Nanobody variants against a RelE/ParE family toxin

The target was a type II toxin-antitoxin system RelE/ParE family toxin from Alphaproteobacteria.

Target sequence: MPHRVIYQPKAEDDLQKIITYIIERSGSAETAYQYVDRIKVFCDSFVTFPRRGTKRDDLRPGLRITNFERRVTIAFTVVNEIIFIARIFYAGRDVDRYFYEPLNDSEHDG

Starting nanobody, numbered sequentially along the chain: EVQLVESGGGVVQPGGSLRLSCVASRIDVSRRIMAWYRQTPGNQRDWLATILTNGRTLYADSVKGRFTVSRDNAKNTVYLQMNSLRPEDTALYYCRDGFGLYWGQGTLVTVSS

Structure prediction before any mutation:
């Protein structure tokens, strides 16, 4: 019914980069898929706890940021009982830089 | 909605070959990491093969040298060519997108005399 998790296109691209990175570092596709599956389970939990994480309205109205296992930062919004995963940052990438540095159509198109 | 539909399963003798197909809709397989898994009753799904967006392929040791993953971008389809099939390859075969958001319903492969 109303509670769903939807991955936005940029978040899907982020996940593909994470899979590729882990495969290259570990030599194991299975390890990469298991890790991403755990990220997915974590994101699914936002349905139960949609107000988790830190509000970052300064970056984008309605945006929330939370961490998975300290190395993954998940940026999401909640609209009409739907969780929209906006970005998934891996390996200590600077969240602020990502939202500011790529100021382009996606940021303004809103 | 995104759909992945597997086909090409059937009954084959040991040493035989089959080619499985996974037709995708509403996702572009040329821009996605795609993978094949198989499952026997009472067990978790086992990873078999992956094709990366740049075309690089990876295989589980159990199928390396016997199975080949490929894709046809014009048909939005991913293939698994299975050669030198063994009775232990009997399973339900699934295709998935790289992060498991979308799975097919599976196609049954039976390898028996």
């Amino acid at each position: 019914m109303p509670h769903r998790v939807i991955y936005q296109p940029k978040a899907e691209d982020d996940l593909q980069k994470i899979i590729t990175y882990i495969i290259e570092r570990s030599g194991s596709a299975e390890t990469a898929y298991q890790y991403v599956d755990r990220i997915k389970v974590f994101c699914d939990s936002f349905v139960t706890f949609p107000r988790r994480g830190t509000k970052r309205d300064d970056l984008r109205p309605g945006l929330r940021i939370t961490n998975f296992e300290r190395r993954v930062t998940i940026a999401f919004t909640v609209v009409n009982e739907i969780i929209f995963i906006a970005r998934i940052f891996y390996a200590g990438r600077d969240v602020d830089r990502y939202f500011y540095e790529p100021l382009n159509d996606s940021e303004h198109d809103g | 909605e995104v759909q992945l539909v597997e086909s090409g399963g059937g009954v084959v003798q040991p040493g035989g070959s089959l080619r499985l197909s996974c037709v995708a809709s509403r996702i572009d397989v040329s821009r996605r990491i795609m993978a094949w898994y198989r499952q026997t009753p009472g067990n978790q799904r086992d990873w078999l093969a992956t094709i990366l967006t740049n075309g690089r392929t990876l295989y589980a040791d159990s199928v390396k040298g016997r199975f080949t993953v490929s894709r046809d971008n014009a048909k939005n389809t991913v293939y698994l060519q299975m050669n030198s099939l063994r009775p232990e390859d009997t399973a339900l075969y699934y295709c998935r997108d790289g992060f498991g958001l979308y799975w097919g319903q599976g196609t049954l492969v039976t390898v028996s005399s």

All structures and binding effects described here were computed, not measured.

The first variant was Arg31→Lys + Thr53→Ser. In CDR1, Arg31 made a backbone hydrogen bond to target Gln16, which Thr53 in CDR2 only grazed. Computed binding went down. Lys31 kept the bond, Ser53 had no steady contact, and binder Arg56 gained a salt bridge to target Glu24. These contacts did not explain the decline.

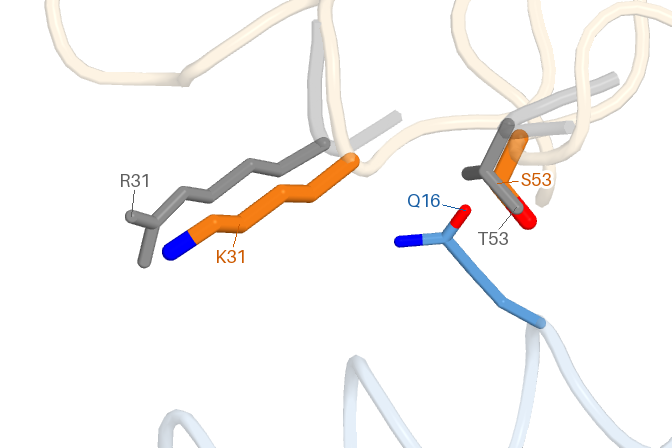
Arg31→Lys + Thr53→Ser near target Gln16, with old side chains gray, new ones orange and target residues blue. Dashes in these pictures mark polar contacts in a single prediction; the text counts only contacts that most of the models share.

In Arg32→Met + Leu52→Ile, CDR1's Arg32 had formed a salt bridge with target Glu12, and CDR2's Leu52 had brushed target Ile23. The variant was inferior by the score. Met32 lay against target Gln16, Ile52 remained marginal, and binder Arg96 lost its salt bridge to target Asp37. Leaving Glu12 without its polar partner may have contributed.

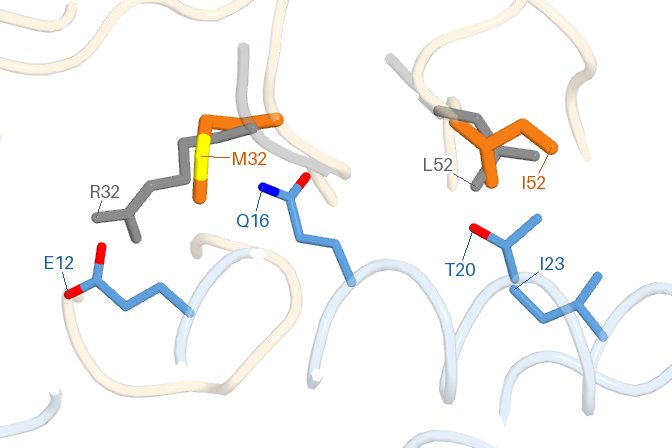
Arg32→Met + Leu52→Ile with target Glu12, Gln16, Thr20 and Ile23.

Thr53→Ser + Arg56→Phe changed two CDR2 residues that lightly touched target Gln16 and Glu24, respectively. Computed binding fell. No reliable pose emerged, so the cause could not be traced to particular contacts.

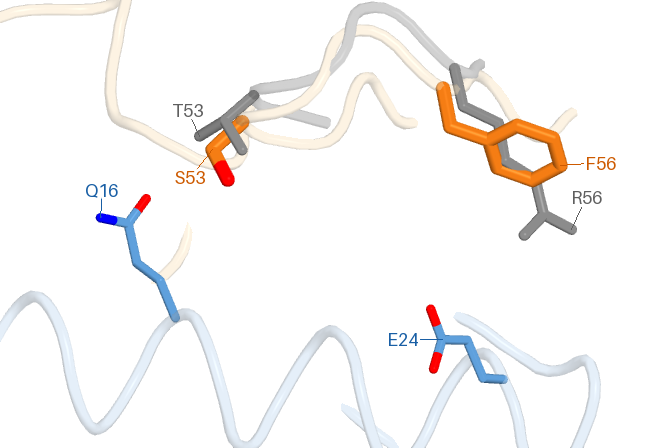
Thr53→Ser + Arg56→Phe with target Gln16 and Glu24.

Leu58→Phe replaced a CDR2 side chain resting on target Ile23. It was superior by the score and became the parent sequence. Phe58 sat on the same residue, perhaps covering that hydrophobic surface better with its broad ring. The gain came despite loss of the salt bridge from binder Arg96 to target Asp37.

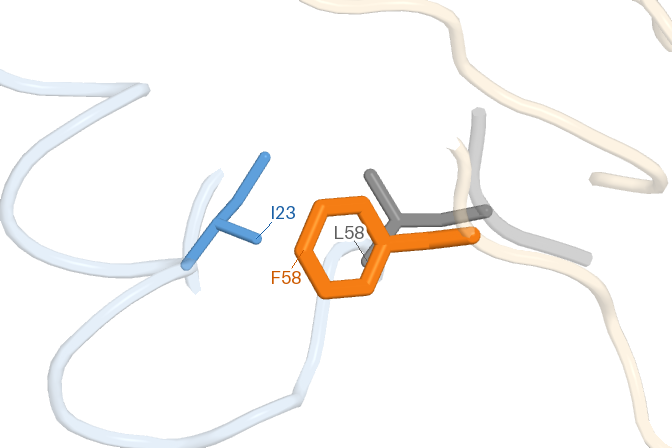
Leu58→Phe beside target Ile23.

Next came Asp28→Leu + Phe99→Val. Asp28 in CDR1 had no steady contact, while Phe99 in CDR3 packed against target Glu12, Leu15, Gln16 and Ile19 and made a backbone hydrogen bond to target Lys40. Computed binding went up sharply, and both substitutions entered the parent sequence.

Leu28 stayed off the target, and Val99 retained Leu15, Gln16 and the Lys40 bond. Binder Gly100 gained its own backbone bond to Lys40, and binder Tyr102 settled against Glu12. A smaller residue at 99 may have let CDR3 seat better, although neither substitution was tested alone.

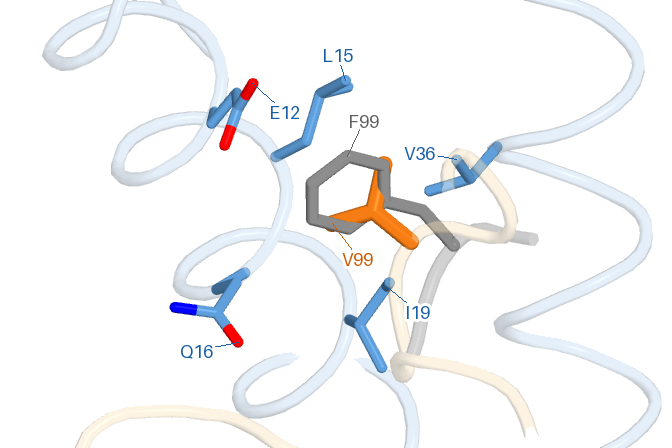
Phe99→Val among target Glu12, Leu15, Gln16, Ile19 and Val36.

Ile33→Asn altered a CDR1 residue that packed against target Gln16 and Ile19 and bonded to Gln16 through its backbone. By the score, it was far inferior. Asn33 kept the backbone bond and added a hydrogen bond to target Thr20, but lost the packing. The new polar contact apparently could not replace hydrophobic coverage of this helix.

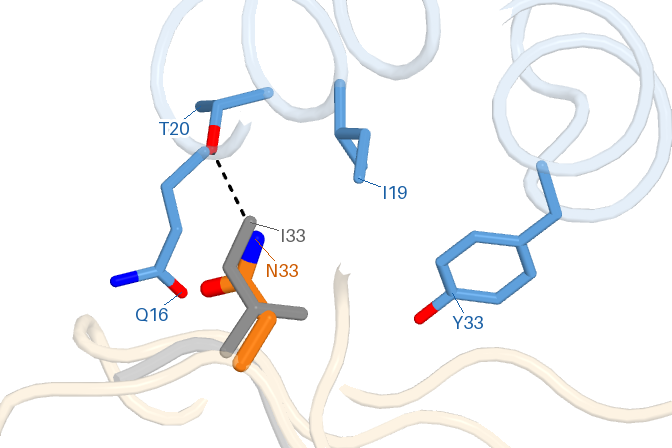
Ile33→Asn with target Gln16, Ile19, Thr20 and Tyr33.

In Arg32→Gln + Gly100→Glu, the original residues supplied the salt bridge to target Glu12 and a backbone bond to target Lys40, respectively. Computed binding dropped steeply, and the complex could not be modelled with confidence. Possible causes included the lost salt bridge and an acidic side chain near target Asp37.

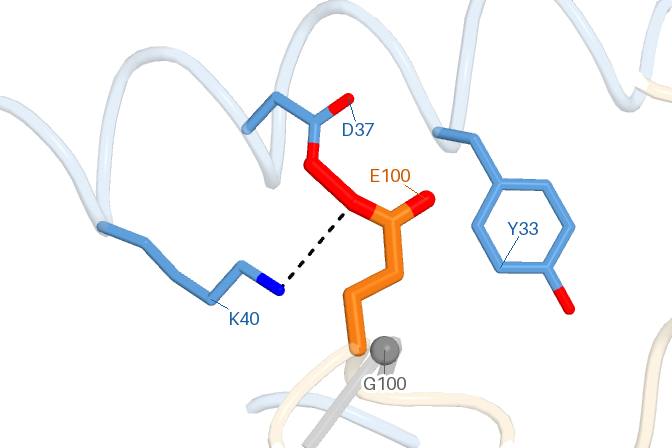
Gly100→Glu with target Tyr33, Asp37 and Lys40.

Arg32→Tyr changed only the salt-bridge partner of target Glu12. Computed binding was essentially unchanged, and the parent sequence kept arginine. Tyr32 hydrogen-bonded to Glu12 and leaned on target Gln16, suggesting that a hydrogen bond plus packing could stand in for the positive charge.

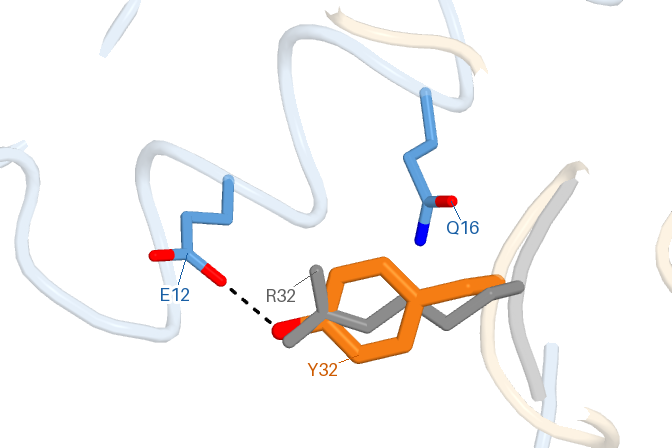
Arg32→Tyr beside target Glu12 and Gln16.

Phe58→Val + Val99→Ile involved the ring on target Ile23 and the valine contacting target Leu15, Gln16 and Lys40. The pair was about level with the parent sequence by the score and was not adopted. Val58 made only faint contact, while Ile99 extended to target Glu12 and Ile19. Binder Tyr37 met target Tyr33, and binder Tyr102 stopped packing on Glu12. Gains and losses may have cancelled.

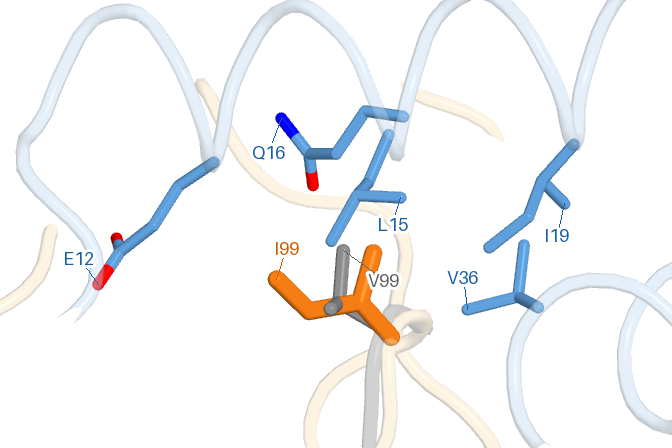
Val99→Ile among target Glu12, Leu15, Gln16, Ile19 and Val36.

Ala35→Val + Thr50→Ile changed a CDR1 and a CDR2 residue that both packed against target Tyr33, with Thr50 also hydrogen-bonding to it. Computed binding went down heavily. Val35 still touched Tyr33, but Ile50 lacked the hydroxyl and packed against target Ala29 instead. Binder Trp47 lost Tyr33, binder Gly98 gained a backbone bond to it, and binder Arg96 came near the like-charged target Lys40. Extra bulk and the missing hydroxyl probably disturbed the fit around the tyrosine.

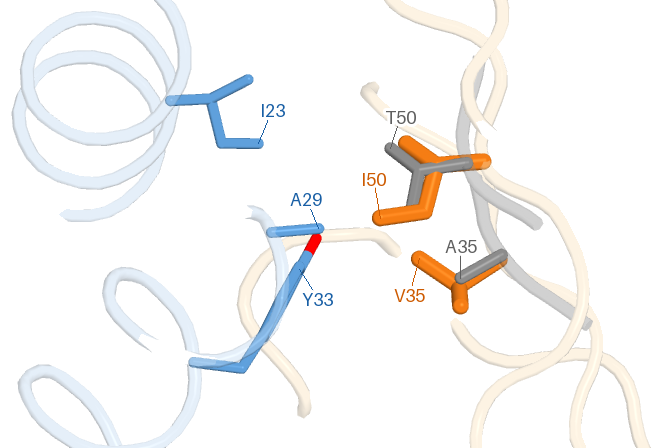
Ala35→Val + Thr50→Ile with target Ile23, Ala29 and Tyr33.

Phe58→Ile + Val99→Trp again replaced the residues lying on target Ile23 and on target Leu15 and Gln16. This variant was much inferior by the score and gave no dependable pose. Tryptophan may have been too large for position 99, though the change at 58 could also have mattered.

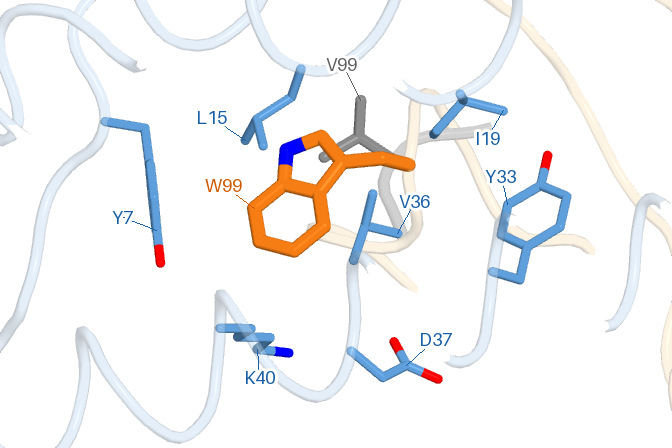
Val99→Trp with target Tyr7, Leu15, Ile19, Tyr33, Val36, Asp37 and Lys40.

In Leu52→Thr + Val99→Asn, Leu52 had skimmed target Thr20, Ile23 and Glu24, and Val99 had held Leu15, Gln16 and Lys40. A large fall in computed binding followed. Thr52 only brushed Ile23, while Asn99 packed against target Glu12, Leu15 and Gln16 without the backbone bond to Lys40. Binder Ile33 shifted from target Gln16 to target Tyr33, and binder Thr50 and Phe58 reached target Ala29. A polar amide may have suited the partly hydrophobic site at 99 poorly.

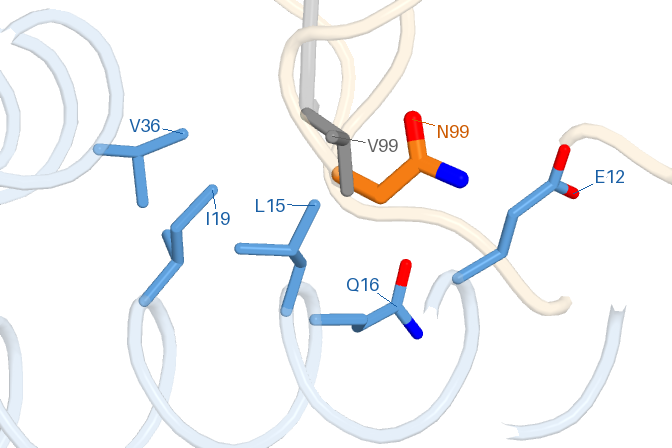
Val99→Asn among target Glu12, Leu15, Gln16, Ile19 and Val36.

Thr53→Ile + Val99→Thr paired a CDR2 residue that by then had no steady contact with the valine at target Leu15, Gln16 and Lys40. Computed binding went up, and both substitutions were carried forward. Ile53 grazed Gln16, Thr99 kept Leu15 and the backbone bond to Lys40, and binder Leu101 gained packing against Lys40. Threonine shares valine's compact, branched shape, which probably preserved the fit, but the credit could not be assigned to either substitution.

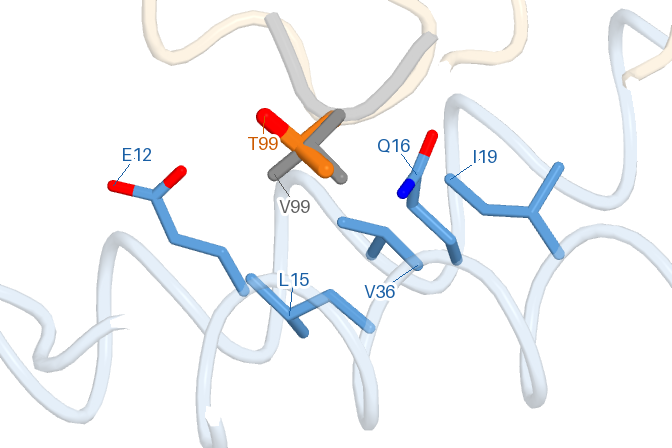
Val99→Thr among target Glu12, Leu15, Gln16, Ile19 and Val36.

Gly98→Gln added a side chain where CDR3 made slight contact with target Ile19 and Tyr33. The result was far inferior by the score, with no trustworthy pose. There may have been no room for glutamine, or the loop may have needed a backbone shape that favors glycine.

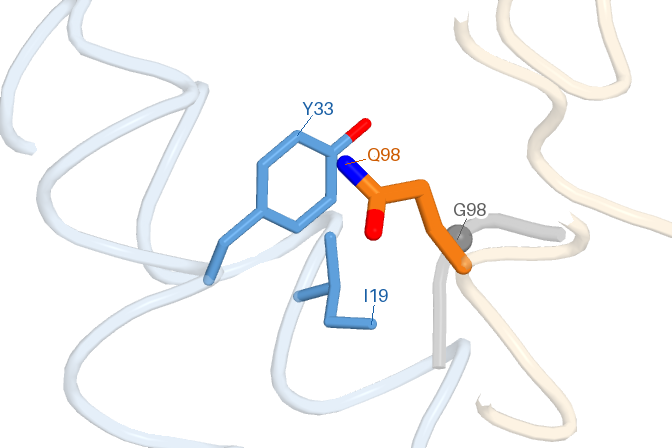
Gly98→Gln laid onto the parent sequence's pose, with target Ile19 and Tyr33.

Phe58→Val + Arg96→Tyr replaced CDR2 packing on target Ile23 and CDR3 packing on target Tyr33. Computed binding declined greatly. Val58 hardly reached target Ile23 and Ala29, and Tyr96 only grazed target Asp37 and Lys40. Binder Thr99 gained target Gln16, while binder Leu101 lost Lys40. Val58 had been tolerated alongside Ile99, so suspicion fell more on Tyr96, without proof.

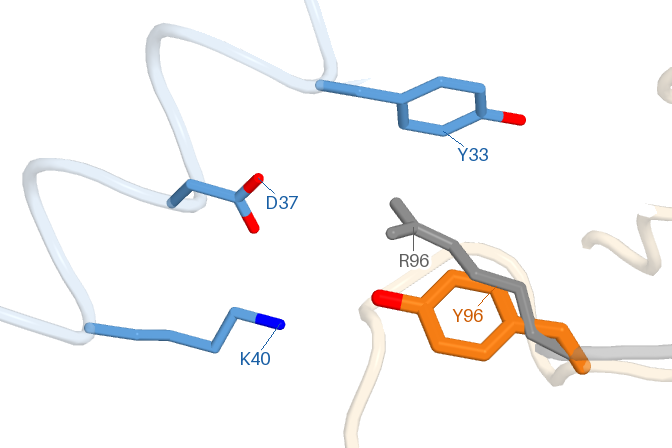
Arg96→Tyr with target Tyr33, Asp37 and Lys40.

In Gly100→Asn + Tyr102→Ser, both in CDR3, the glycine backbone had bonded to target Lys40, and the tyrosine had packed against and hydrogen-bonded to target Glu12. The score placed this variant as much inferior. Asn100 kept its bond, but Ser102 had no steady contact, probably being too short. Binder Thr50 lost its hydrogen bond to target Tyr33, and binder Arg96 traded Tyr33 for a salt bridge to target Asp37. New packing by binder Arg32 and Leu52 did not compensate.

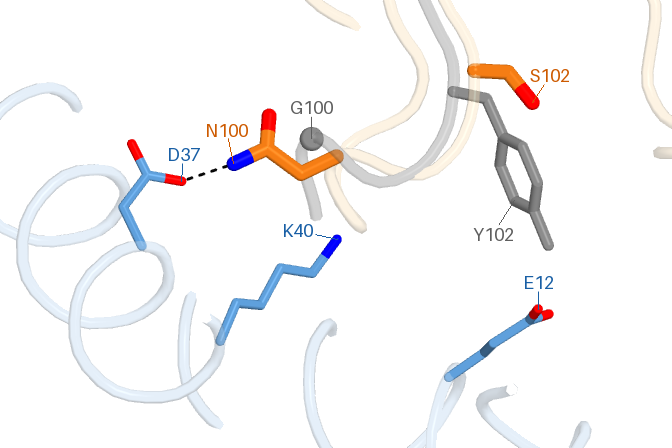
Gly100→Asn + Tyr102→Ser with target Glu12, Asp37 and Lys40.

Leu101→Asp + Tyr102→Ile changed the CDR3 leucine spanning target Tyr7, Glu12 and Lys40 and the tyrosine on Glu12. Computed binding went far down. Asp101 formed a salt bridge with Lys40 but gave up the packing, Ile102 made no steady contact, and binder Gly100 lost its backbone bond. One charge pair apparently could not offset these losses.

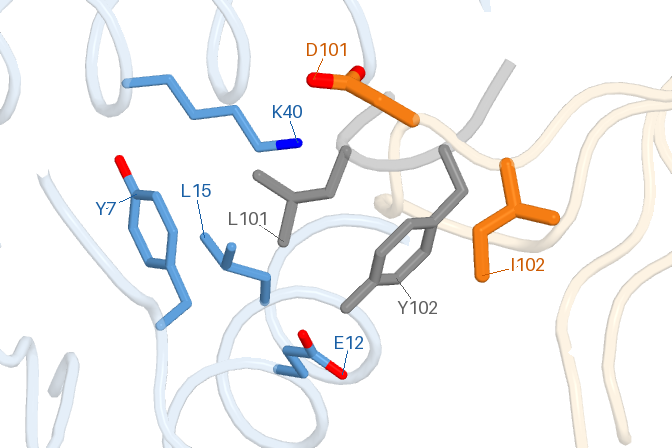
Leu101→Asp + Tyr102→Ile with target Tyr7, Glu12, Leu15 and Lys40.

Gly98→Glu + Tyr102→Lys replaced the glycine near target Ile19 and Tyr33 and the tyrosine bonded to target Glu12. By the score it was far inferior, and its pose was too uncertain to interpret. The result was consistent with Gly98→Gln and with both earlier variants lacking Tyr102.

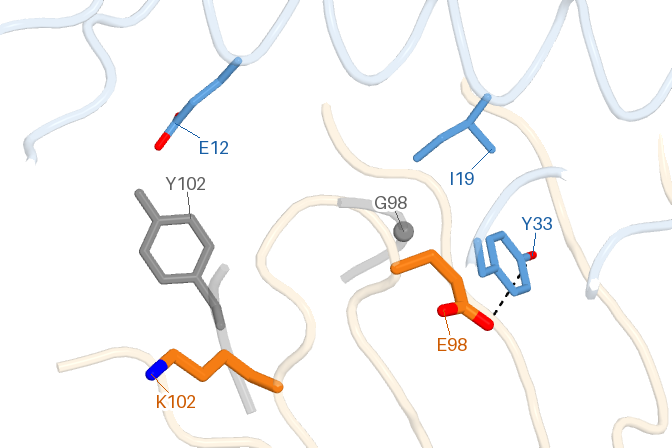
Gly98→Glu + Tyr102→Lys with target Glu12, Ile19 and Tyr33.

The best design carried Asp28→Leu + Thr53→Ile + Leu58→Phe + Phe99→Thr. It was far superior to the starting nanobody by the score, and its interface was predicted with confidence.

Final sequence: EVQLVESGGGVVQPGGSLRLSCVASRILVSRRIMAWYRQTPGNQRDWLATILINGRTFYADSVKGRFTVSRDNAKNTVYLQMNSLRPEDTALYYCRDGTGLYWGQGTLVTVSS

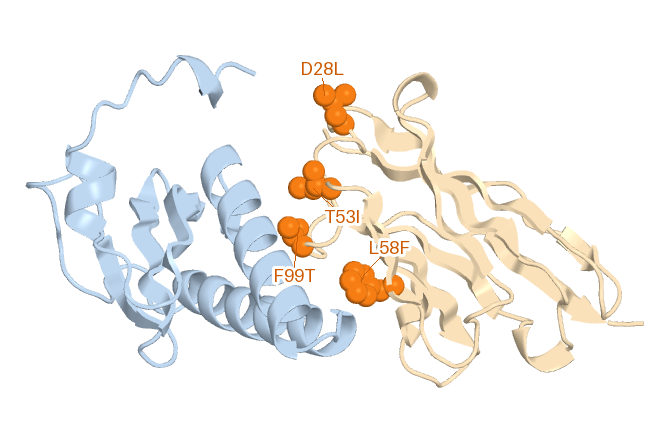
The final complex, with the target pale blue, the binder pale orange and side chains differing from the start as orange spheres.

The predictions favored a binder that packed closely against the target's helices. In CDR1, this meant hydrophobic Ile33 on target Gln16 and Ile19, backbone bonds from positions 31 and 33 to Gln16, and arginine or tyrosine at 32 for target Glu12. Target Tyr33 was best enclosed by the binder's small Ala35, framework Trp47, hydroxyl-bearing Thr50 and long Arg96, while phenylalanine at 58 suited target Ile23.

In CDR3, the predictions favored glycine at 98 and a beta-branched residue (threonine, valine or isoleucine) at 99 against target Leu15. They also favored backbone bonds from 99 and 100 to target Lys40, Leu101 across target Tyr7, Glu12 and Lys40, and Tyr102 on Glu12. They argued against glutamine or glutamate at 98, large aromatics or asparagine at 99, added bulk around target Tyr33, and trading hydrophobic packing for a lone polar contact, although much of this evidence came from paired substitutions.